# Antibody Fv variants against a mycobacterial C40 family peptidase

The target was a C40 family peptidase from Mycobacterium: MPPGRGGQAVQAALSKLGRPYVWGAKGPSAFDCSGLTGWAWRQAGVQLGPDTYTQVNQGVAVPPGEVRAGDLIFPKASYDGRGPGHVMLAISSTQVVHAPQTGDVVRIAPMPPGFIARRPVAT

The starting Fv, numbered sequentially along each chain, was: VH: EVQLVQSGAEVKKPGESLKISCKGSGYDVTKYAIGWVRQMPGKGLEWMGIIDLKHSVTRYSPSFQGQVTISADKSISTAYLQWSSLKASDTAMYYCARDVNIHEHNVYFDYWGQGTLVTVSS VL: QSVLTQPPSVSGAPGQRVTISCTGSSSLNLDRVFVHWYQQLPGTAPKLLIYGGNKRASGVPDRFSGSKSGTSASLAITGLQSEDEADYYCQSFLLSEYVIVFGGGTKLTVL

Predicted structure:
């Protein structure tokens, strides 16, 4: 069976490992954090908003113990009182892929210890 | 101590090329970006674009896309701003500044170069 | 441009309090982005003064403060000194375009 939309988004994001982080970049050659998640989900036919403050309100809420591939992960450490400053894409319950910051690249990282999770849905 | 040192003032004629520089020191230049900001005589500040020194990846303000070239040589910690054909309207002060971007919604310039005055007149 | 509007000038006597406003246009909602403030002394480069809306940069006296309400941000200077005579710029960005924008600048005159 083909992967679901979340699996497709993960496959798309993983195809961009090593691409540079650049603030405001939305792919396909460079990404910021929300640019990577937005680009990846667009390959799966789902359009996300352009930033973390919008993306954190899209889809359905996911309890931390129910995270699966393609879920959007917003680290609590990135919150600024208005919303999250960072977003990652879950590969599994234990790993994420993200575009982290200037000077870095799209890469795999451990799931952060505290987060809010959202599951995009087709509209 | 973080420093951004820019090349000296330039007096040019319309149609000439020019490349000005911004050298960073006192920090890991591969962890930050450099932005370029124009200030026309008697006017305010205008963001021109940004470059990641590690990967030489640029973004331009829409107002400056195609008007200038931003580049870098990370081996000497230097960013550049370049015109292929100057116009009189390019007369301005040009600043480089270190872009702090650790949060998608909290982007600012914490250190600035001293500025490079470019005068273009016939 | 007009995305961030500042008064062209403000003035105050030594020891007084002045405020400088920075108002976002309809295309820029200051509740969704941070505002930063820069001081430009005559003949010098801009210097970061306030970042993240209300945090003072290293070495900035506590008589400088930033605040925000709705579509407007303010820089307040208490205990005004002659050395504060400068141009002041607010800065944010257009979230929809990821374009950094500065206010038009405010000239502060110390009487």
């Amino acid at each position: 069976m083909p992967p679901g939309r979340g699996g497709q988004a993960v496959q798309a994001a993983l195809s961009k490992l090593g691409r540079p982080y650049v603030w405001g970049a939305k792919g396909p050659s460079a990404f910021d954090c929300s640019g990577l998640t937005g680009w990846a989900w667009r390959q799966a036919g789902v359009q996300l908003g352009p930033d973390t403050y919008t993306q954190v309100n899209q889809g359905v809420a996911v309890p931390p113990g129910e995270v699966r591939a393609g879920d959007l992960i917003f680290p609590k450490a990135s919150y600024d009182g208005r919303g999250p400053g960072h977003v990652m894409l879950a590969i599994s319950s234990t790993q994420v892929v993200h575009a982290p910051q200037t000077g870095d690249v799209v890469r795999i990282a451990p799931m952060p210890p505290g987060f809010i999770a959202r599951r995009p849905v087709a509209t | 101590e973080v420093q951004l040192v820019q090349s000296g003032a330039e007096v040019k004629k319309p149609g000439e090329s020019l490349k000005i520089s911004c050298k960073g020191s006192g920090y890991d230049v591969t962890k930050y970006a450099i932005g370029w900001v124009r200030q026309m005589p008697g006017k305010g500040l205008e963001w021109m674009g940004i470059i990641d020194l590690k990967h030489s990846v640029t973004r331009y303000s829409p107002s400056f896309q195609g008007q200038v070239t931003i580049s870098a040589d990370k081996s000497i910690s230097t960013a550049y701003l370049q015109w292929s054909s100057l116009k009189a309207s390019d007369t301005a002060m040009y600043y480089c500044a270190r872009d702090v971007n650790i949060h998608e919604h909290n982007v600012y310039f914490d250190y600035w170069g001293q500025g490079t005055l470019v005068t273009v007149s016939s | 441009q007009s995305v961030l509007t500042q008064p062209p000038s403000v003035s105050g006597a030594p020891g007084q309090r002045v405020t400088i406003s920075c108002t976002g246009s309809s295309s820029l909602n200051l509740d969704r982005v941070f505002v930063h403030w820069y001081q430009q002394l005559p003949g010098t480069a801009p210097k970061l003064l306030i970042y993240g809306g209300n945090k003072r940069a290293s070495g900035v006296p506590d008589r400088f403060s930033g605040s925000k309400s709705g579509t407007s941000a303010s820089l307040a200077i208490t205990g005004l000194q002659s050395e504060d005579e400068a141009d002041y710029y607010c800065q944010s960005f257009l979230l929809s375009e990821y374009v950094i924008v500065f206010g038009g600048g405010t000239k502060l005159t110390v009487l």

All structures and binding outcomes here came from prediction rather than experiment.

## 1. VH A33D, N101Q and E104Y

With VH A33D, N101Q and E104Y, predicted binding was far weaker than for the starting design. In CDR-H3, E104 had hydrogen-bonded to target S34 and T52, and N101 had rested against target W23; A33 in CDR-H1 had only grazed target T102. The mutant could not be placed reliably, and no single mutation could be blamed.

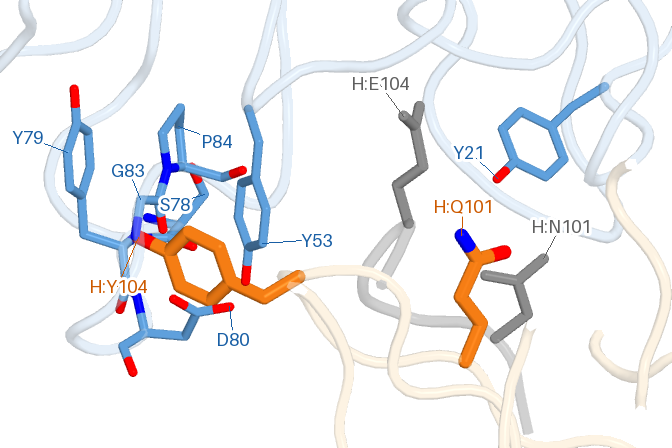
VH E104Y and N101Q overlaid on the starting pose near target Y21, Y53 and D80, with old side chains gray, new ones orange and target residues blue. Throughout, dashed lines are the polar contacts of just the one model drawn; a bond that most other predictions lack is treated as absent in the text.

## 2. VH H103K

VH H103K alone lowered predicted affinity sharply. This CDR-H3 histidine had hydrogen-bonded to target D80 and the backbone of target S78 and G85. No dependable pose emerged with lysine, suggesting that a positive charge could not substitute for the ring's shape and bonding geometry.

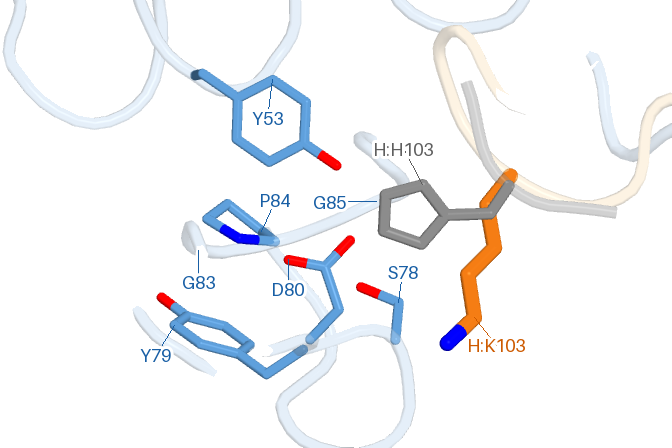
VH H103K beside target S78, D80 and G85.

## 3. VH R59Y, H103N and H105E

Together, VH R59Y, H103N and H105E were expected to reduce affinity greatly. Besides replacing H103, they removed the CDR-H2 arginine that bonded to the target W23 backbone and the histidine lying against target D51 and Y53. A glutamate near that aspartate may have been repelled, but the mutant's placement was uncertain.

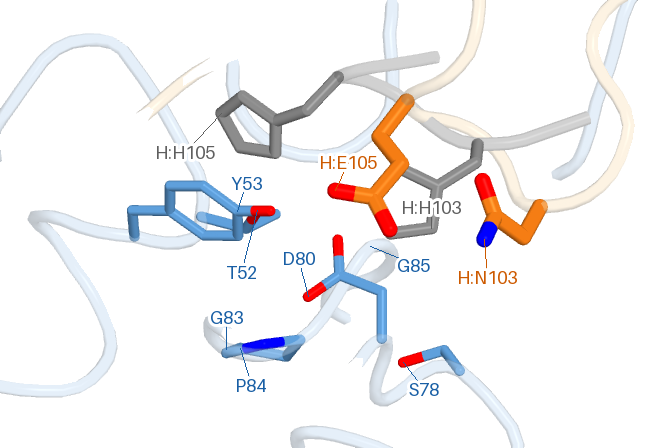
VH H103N and H105E overlaid on the starting pose near target T52, Y53 and D80.

## 4. VH Y32S, V57S and N101M

Predicted binding was much weaker for VH Y32S, V57S and N101M. V57 in CDR-H2 had covered target P20 and V22, a nonpolar patch that serine would probably suit less well. VH N101 had met target W23, while VH Y32 had scarcely reached target T102. The new contacts could not be resolved.

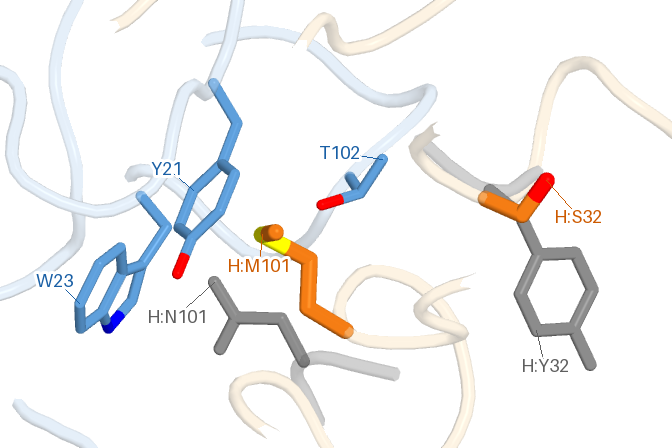
VH N101M and Y32S overlaid on the starting pose near target Y21, W23 and T102.

## 5. VH R59T with VL F93Y and Y98F

The mutant carrying VH R59T, VL F93Y and VL Y98F had far lower predicted affinity. Both CDR-L3 aromatics had touched target W23, and VH R59 and VL Y98 had bonded to the target backbone at W23 and P50, respectively. Losing those bonding groups may have mattered, though no trustworthy pose was available to check.

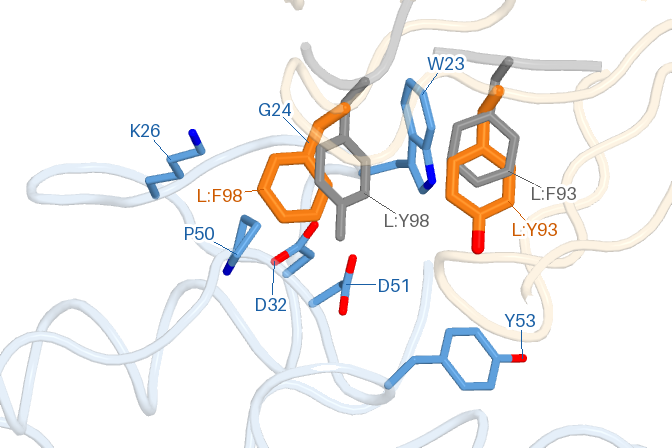
VL Y98F and F93Y near target W23, K26 and P50.

## 6. VH Y32D, E104Y and V107T

Combining VH Y32D, E104Y and V107T made predicted binding far weaker. The glutamate's hydrogen-bonding side chain was again removed, and threonine put a hydroxyl where valine had met target W23. VH Y32 had been peripheral. With the complex poorly defined, each mutation's share remained unknown.

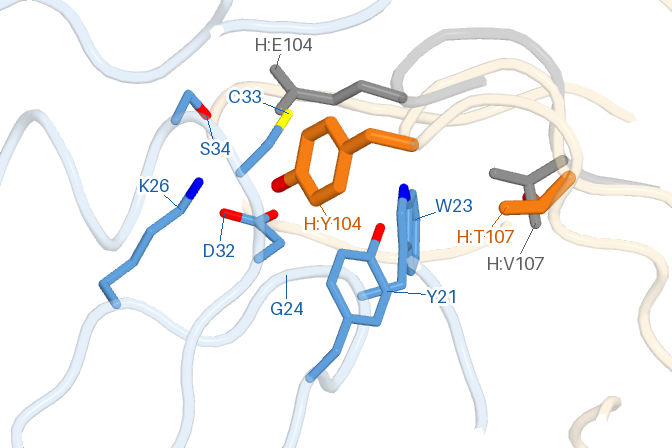
VH E104Y and V107T overlaid on the starting pose near target W23, D32 and S34.

## 7. VH N101D

On its own, VH N101D was expected to reduce affinity severely. Asparagine had lain against target W23, and the mutant yielded no reliable pose. Aspartate is nearly the same size, so the likely cost was chemical: a negative charge is hard to bury beside an aromatic ring.

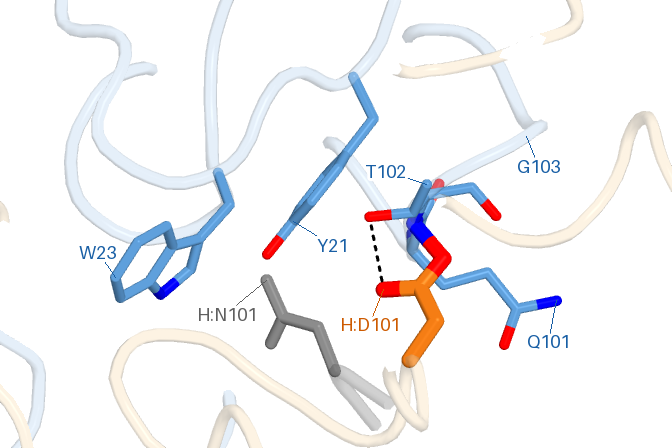
VH N101D near target Y21, W23 and T102.

## 8. VL F93V

VL F93V gave far stronger predicted binding, and this mutant replaced the starting design as the current lead. Like phenylalanine, valine at this CDR-L3 position touched target W23. Elsewhere, the VL L30 backbone gained a hydrogen bond to target R82, while VH H103 and E104 shed some contacts. The smaller side chain may have eased crowding, but the contacts did not explain so large a gain.

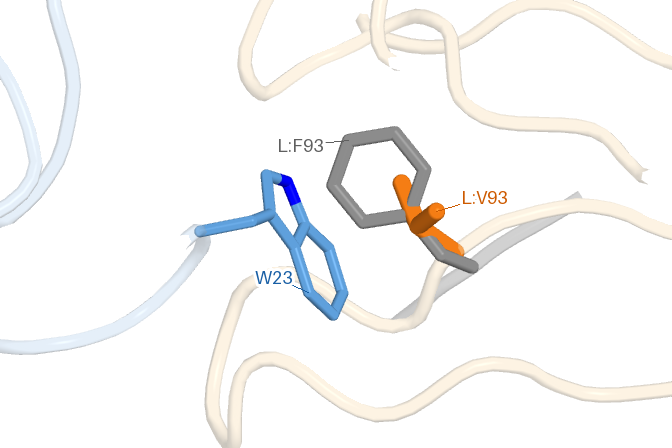
VL F93V beside target W23.

## 9. VH E104Y

Added alone to the current lead, VH E104Y left predicted affinity far lower. Glutamate had bonded to target S34 and the target T52 backbone, despite the nearby negative charges of target D32 and D51. Tyrosine gave no convincing pose; its ring was probably too bulky for this polar site and unable to reproduce the carboxylate's bonds.

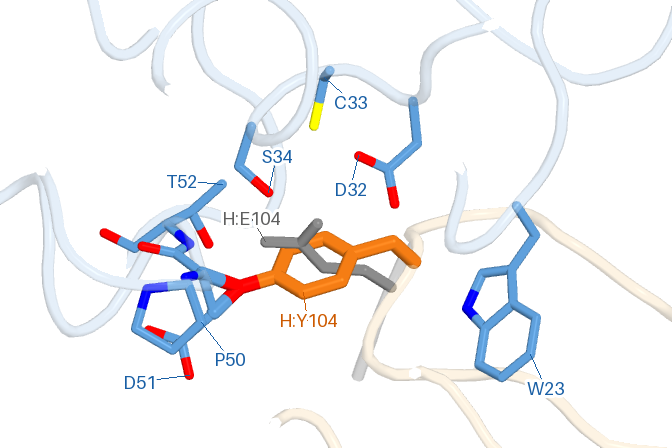
VH E104Y among target D32, S34, D51 and T52.

## 10. VL Y98K

VL Y98K was expected to enhance affinity and joined VL F93V in the current lead. Lysine gave up tyrosine's contact with target K26 but kept those with target W23, G24 and P50. It also formed a salt bridge to target D32, bonded to target S34 and touched target D51. A positive charge plausibly suited this acidic patch, even though VL R32 lost its bonds to target D51 and T54.

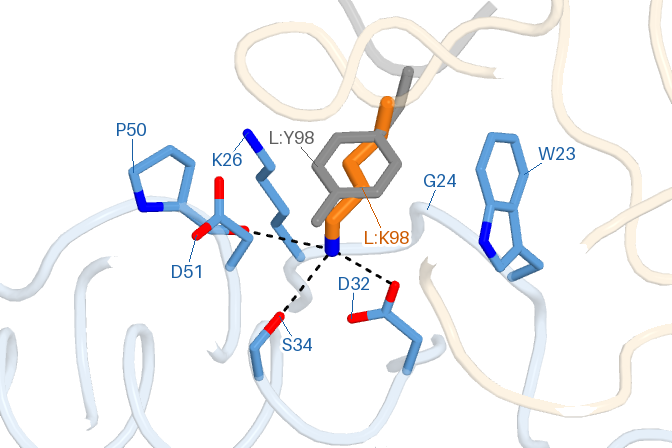
VL Y98K near target W23, D32, S34 and D51.

## 11. VH N101I and E104D with VL L95I

Predicted binding was essentially unchanged by VH N101I, VH E104D and VL L95I, so the current lead stayed. VH D104 preserved the bonds to target S34 and the target T52 backbone. VH I101 still touched target W23 and exchanged a hydrogen bond to target Y21 for packing, while VL I95 remained against target D51. A shorter acid and an uncharged neighbor for the tryptophan seemed acceptable, at least in combination.

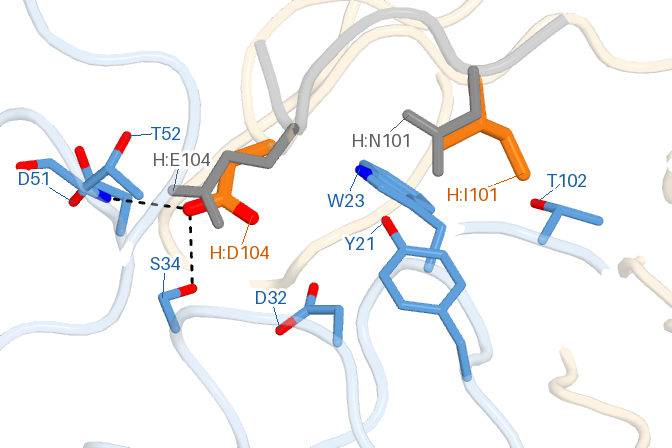
VH E104D and N101I near target Y21, W23, S34 and T52.

## 12. VH H55F and N101Q with VL R32G

Predicted affinity was lower with VH H55F, VH N101Q and VL R32G. VH F55 extended its contact from target P20 to G103 and V105, and VH Q101 bonded to target T102 instead of Y21. In CDR-L1, glycine largely surrendered arginine's packing against target Y53. That loss may have outweighed the added contacts, although it was not tested separately.

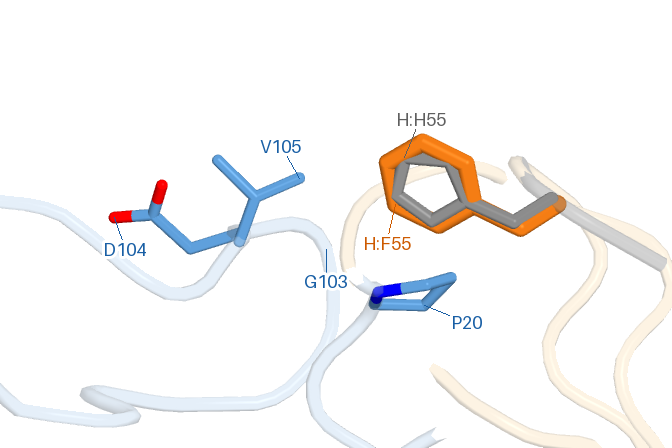
VH H55F near target P20, G103 and V105.

## 13. VH V57N and H105A with VL S96W

VH V57N, VH H105A and VL S96W produced much weaker predicted binding. VH N57 left the nonpolar patch at target P20 and V22, and nearby VH K54 lost hold of target G103. VH A105 touched target Y53 but lacked the histidine's contacts with target D80 and R82. New packing between VL W96 and target P50 apparently did not compensate.

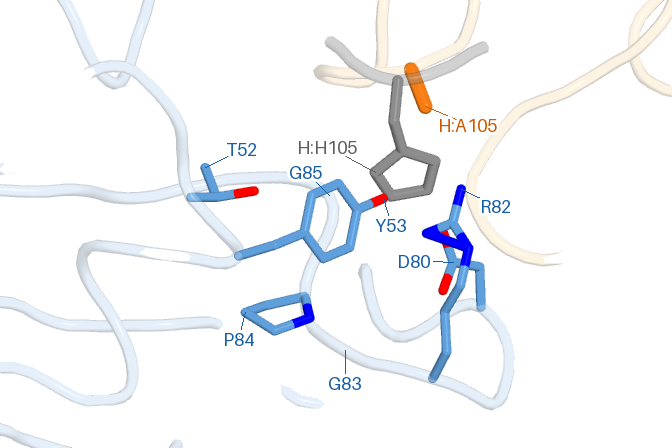
VH H105A near target Y53, D80 and R82.

## 14. VH D99M with VL F34Y and K98Y

With VH D99M, VL F34Y and VL K98Y, predicted affinity was higher, and all three entered the current lead. In CDR-H3, methionine reached target W23, whereas aspartate had made no lasting target contact. In CDR-L1, Y34 kept phenylalanine's packing against target D80 and R82 and added a hydrogen bond to D80.

Restoring VL Y98 traded the salt bridge with target D32 for contact with target K26, and VL R32 regained its bridge to target D51. Since lysine had been favored in isolation, the reversion itself need not have helped.

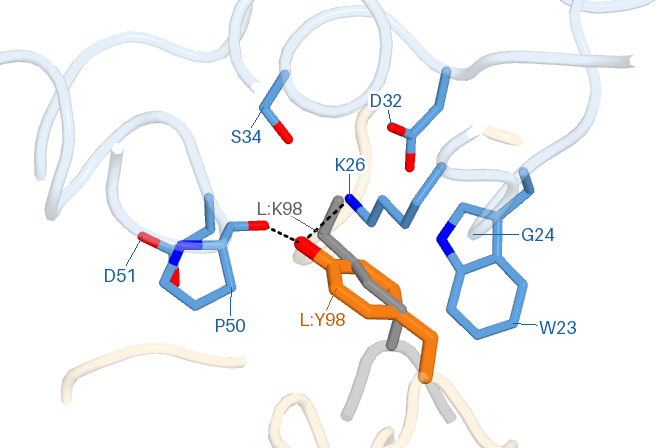
VL K98Y near target W23, K26, D32 and P50.

## 15. VL Y34L

VL Y34L was expected to reduce affinity relative to the current lead. Leucine still met target R82 but lost both the packing and the hydrogen bond with target D80. Contacts gained elsewhere did not make up the difference, suggesting that tyrosine's ring, its hydroxyl or both were useful here.

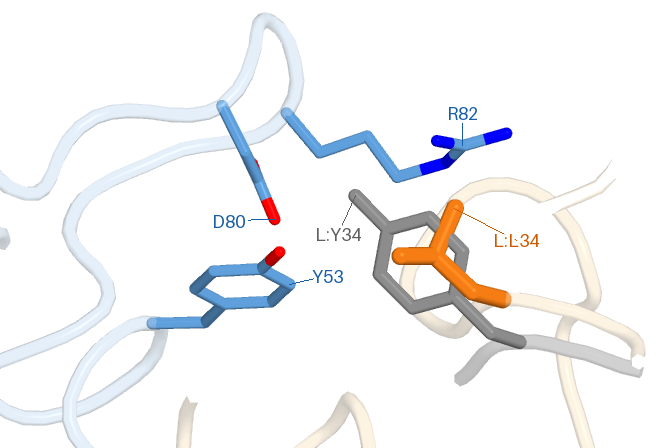
VL Y34L near target Y53, D80 and R82.

## 16. VH H55M and R59K with VL R32F

Predicted binding became far weaker with VH H55M, VH R59K and VL R32F. VH M55 stayed against target P20, but VH K59 lost arginine's bond to the target W23 backbone and its packing with target V22 and A25. VL F32 retained contact with target Y53 without the salt bridge to target D51 or hydrogen bond to target T54. Losing either arginine, or both, could have been responsible.

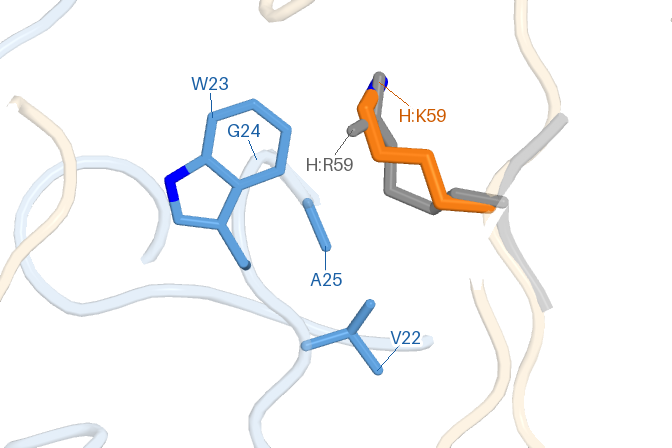
VH R59K beside target V22, W23, G24 and A25.

## The best design and what the predictions favored

Mutant 14 ranked best, with far stronger predicted binding than the start. It retained VH D99M, VL F34Y and VL F93V: VH: EVQLVQSGAEVKKPGESLKISCKGSGYDVTKYAIGWVRQMPGKGLEWMGIIDLKHSVTRYSPSFQGQVTISADKSISTAYLQWSSLKASDTAMYYCARMVNIHEHNVYFDYWGQGTLVTVSS VL: QSVLTQPPSVSGAPGQRVTISCTGSSSLNLDRVYVHWYQQLPGTAPKLLIYGGNKRASGVPDRFSGSKSGTSASLAITGLQSEDEADYYCQSVLLSEYVIVFGGGTKLTVL

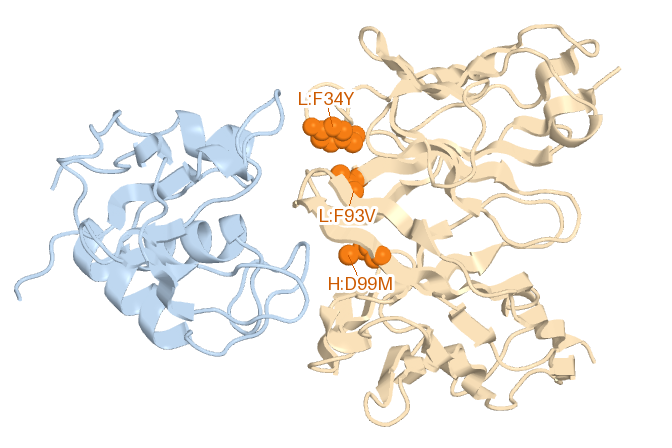
The final complex, with the target pale blue, the binder pale orange and side chains differing from the start as orange spheres.

The modelled interface centered on target W23, surrounded by VH I50, M99, N101 and V107 and VL V93, Y98 and I100. The predictions favored mostly uncharged packing there, notably valine over phenylalanine at VL 93. VL 98 accepted either tyrosine or a lysine reaching target D32.

At the polar contacts, they favored a carboxylate at VH 104 for target S34 and T52, and histidine at VH 103 and tyrosine at VL 34 for target D80. Less directly, combined mutations supported keeping arginine at VH 59 and VL 32, histidine at VH 105, and a nonpolar side chain at VH 57.

The clearest choices to avoid were tyrosine at VH 104, lysine at VH 103, aspartate at VH 101 and, less severely, leucine at VL 34, each of which lowered predicted affinity by itself.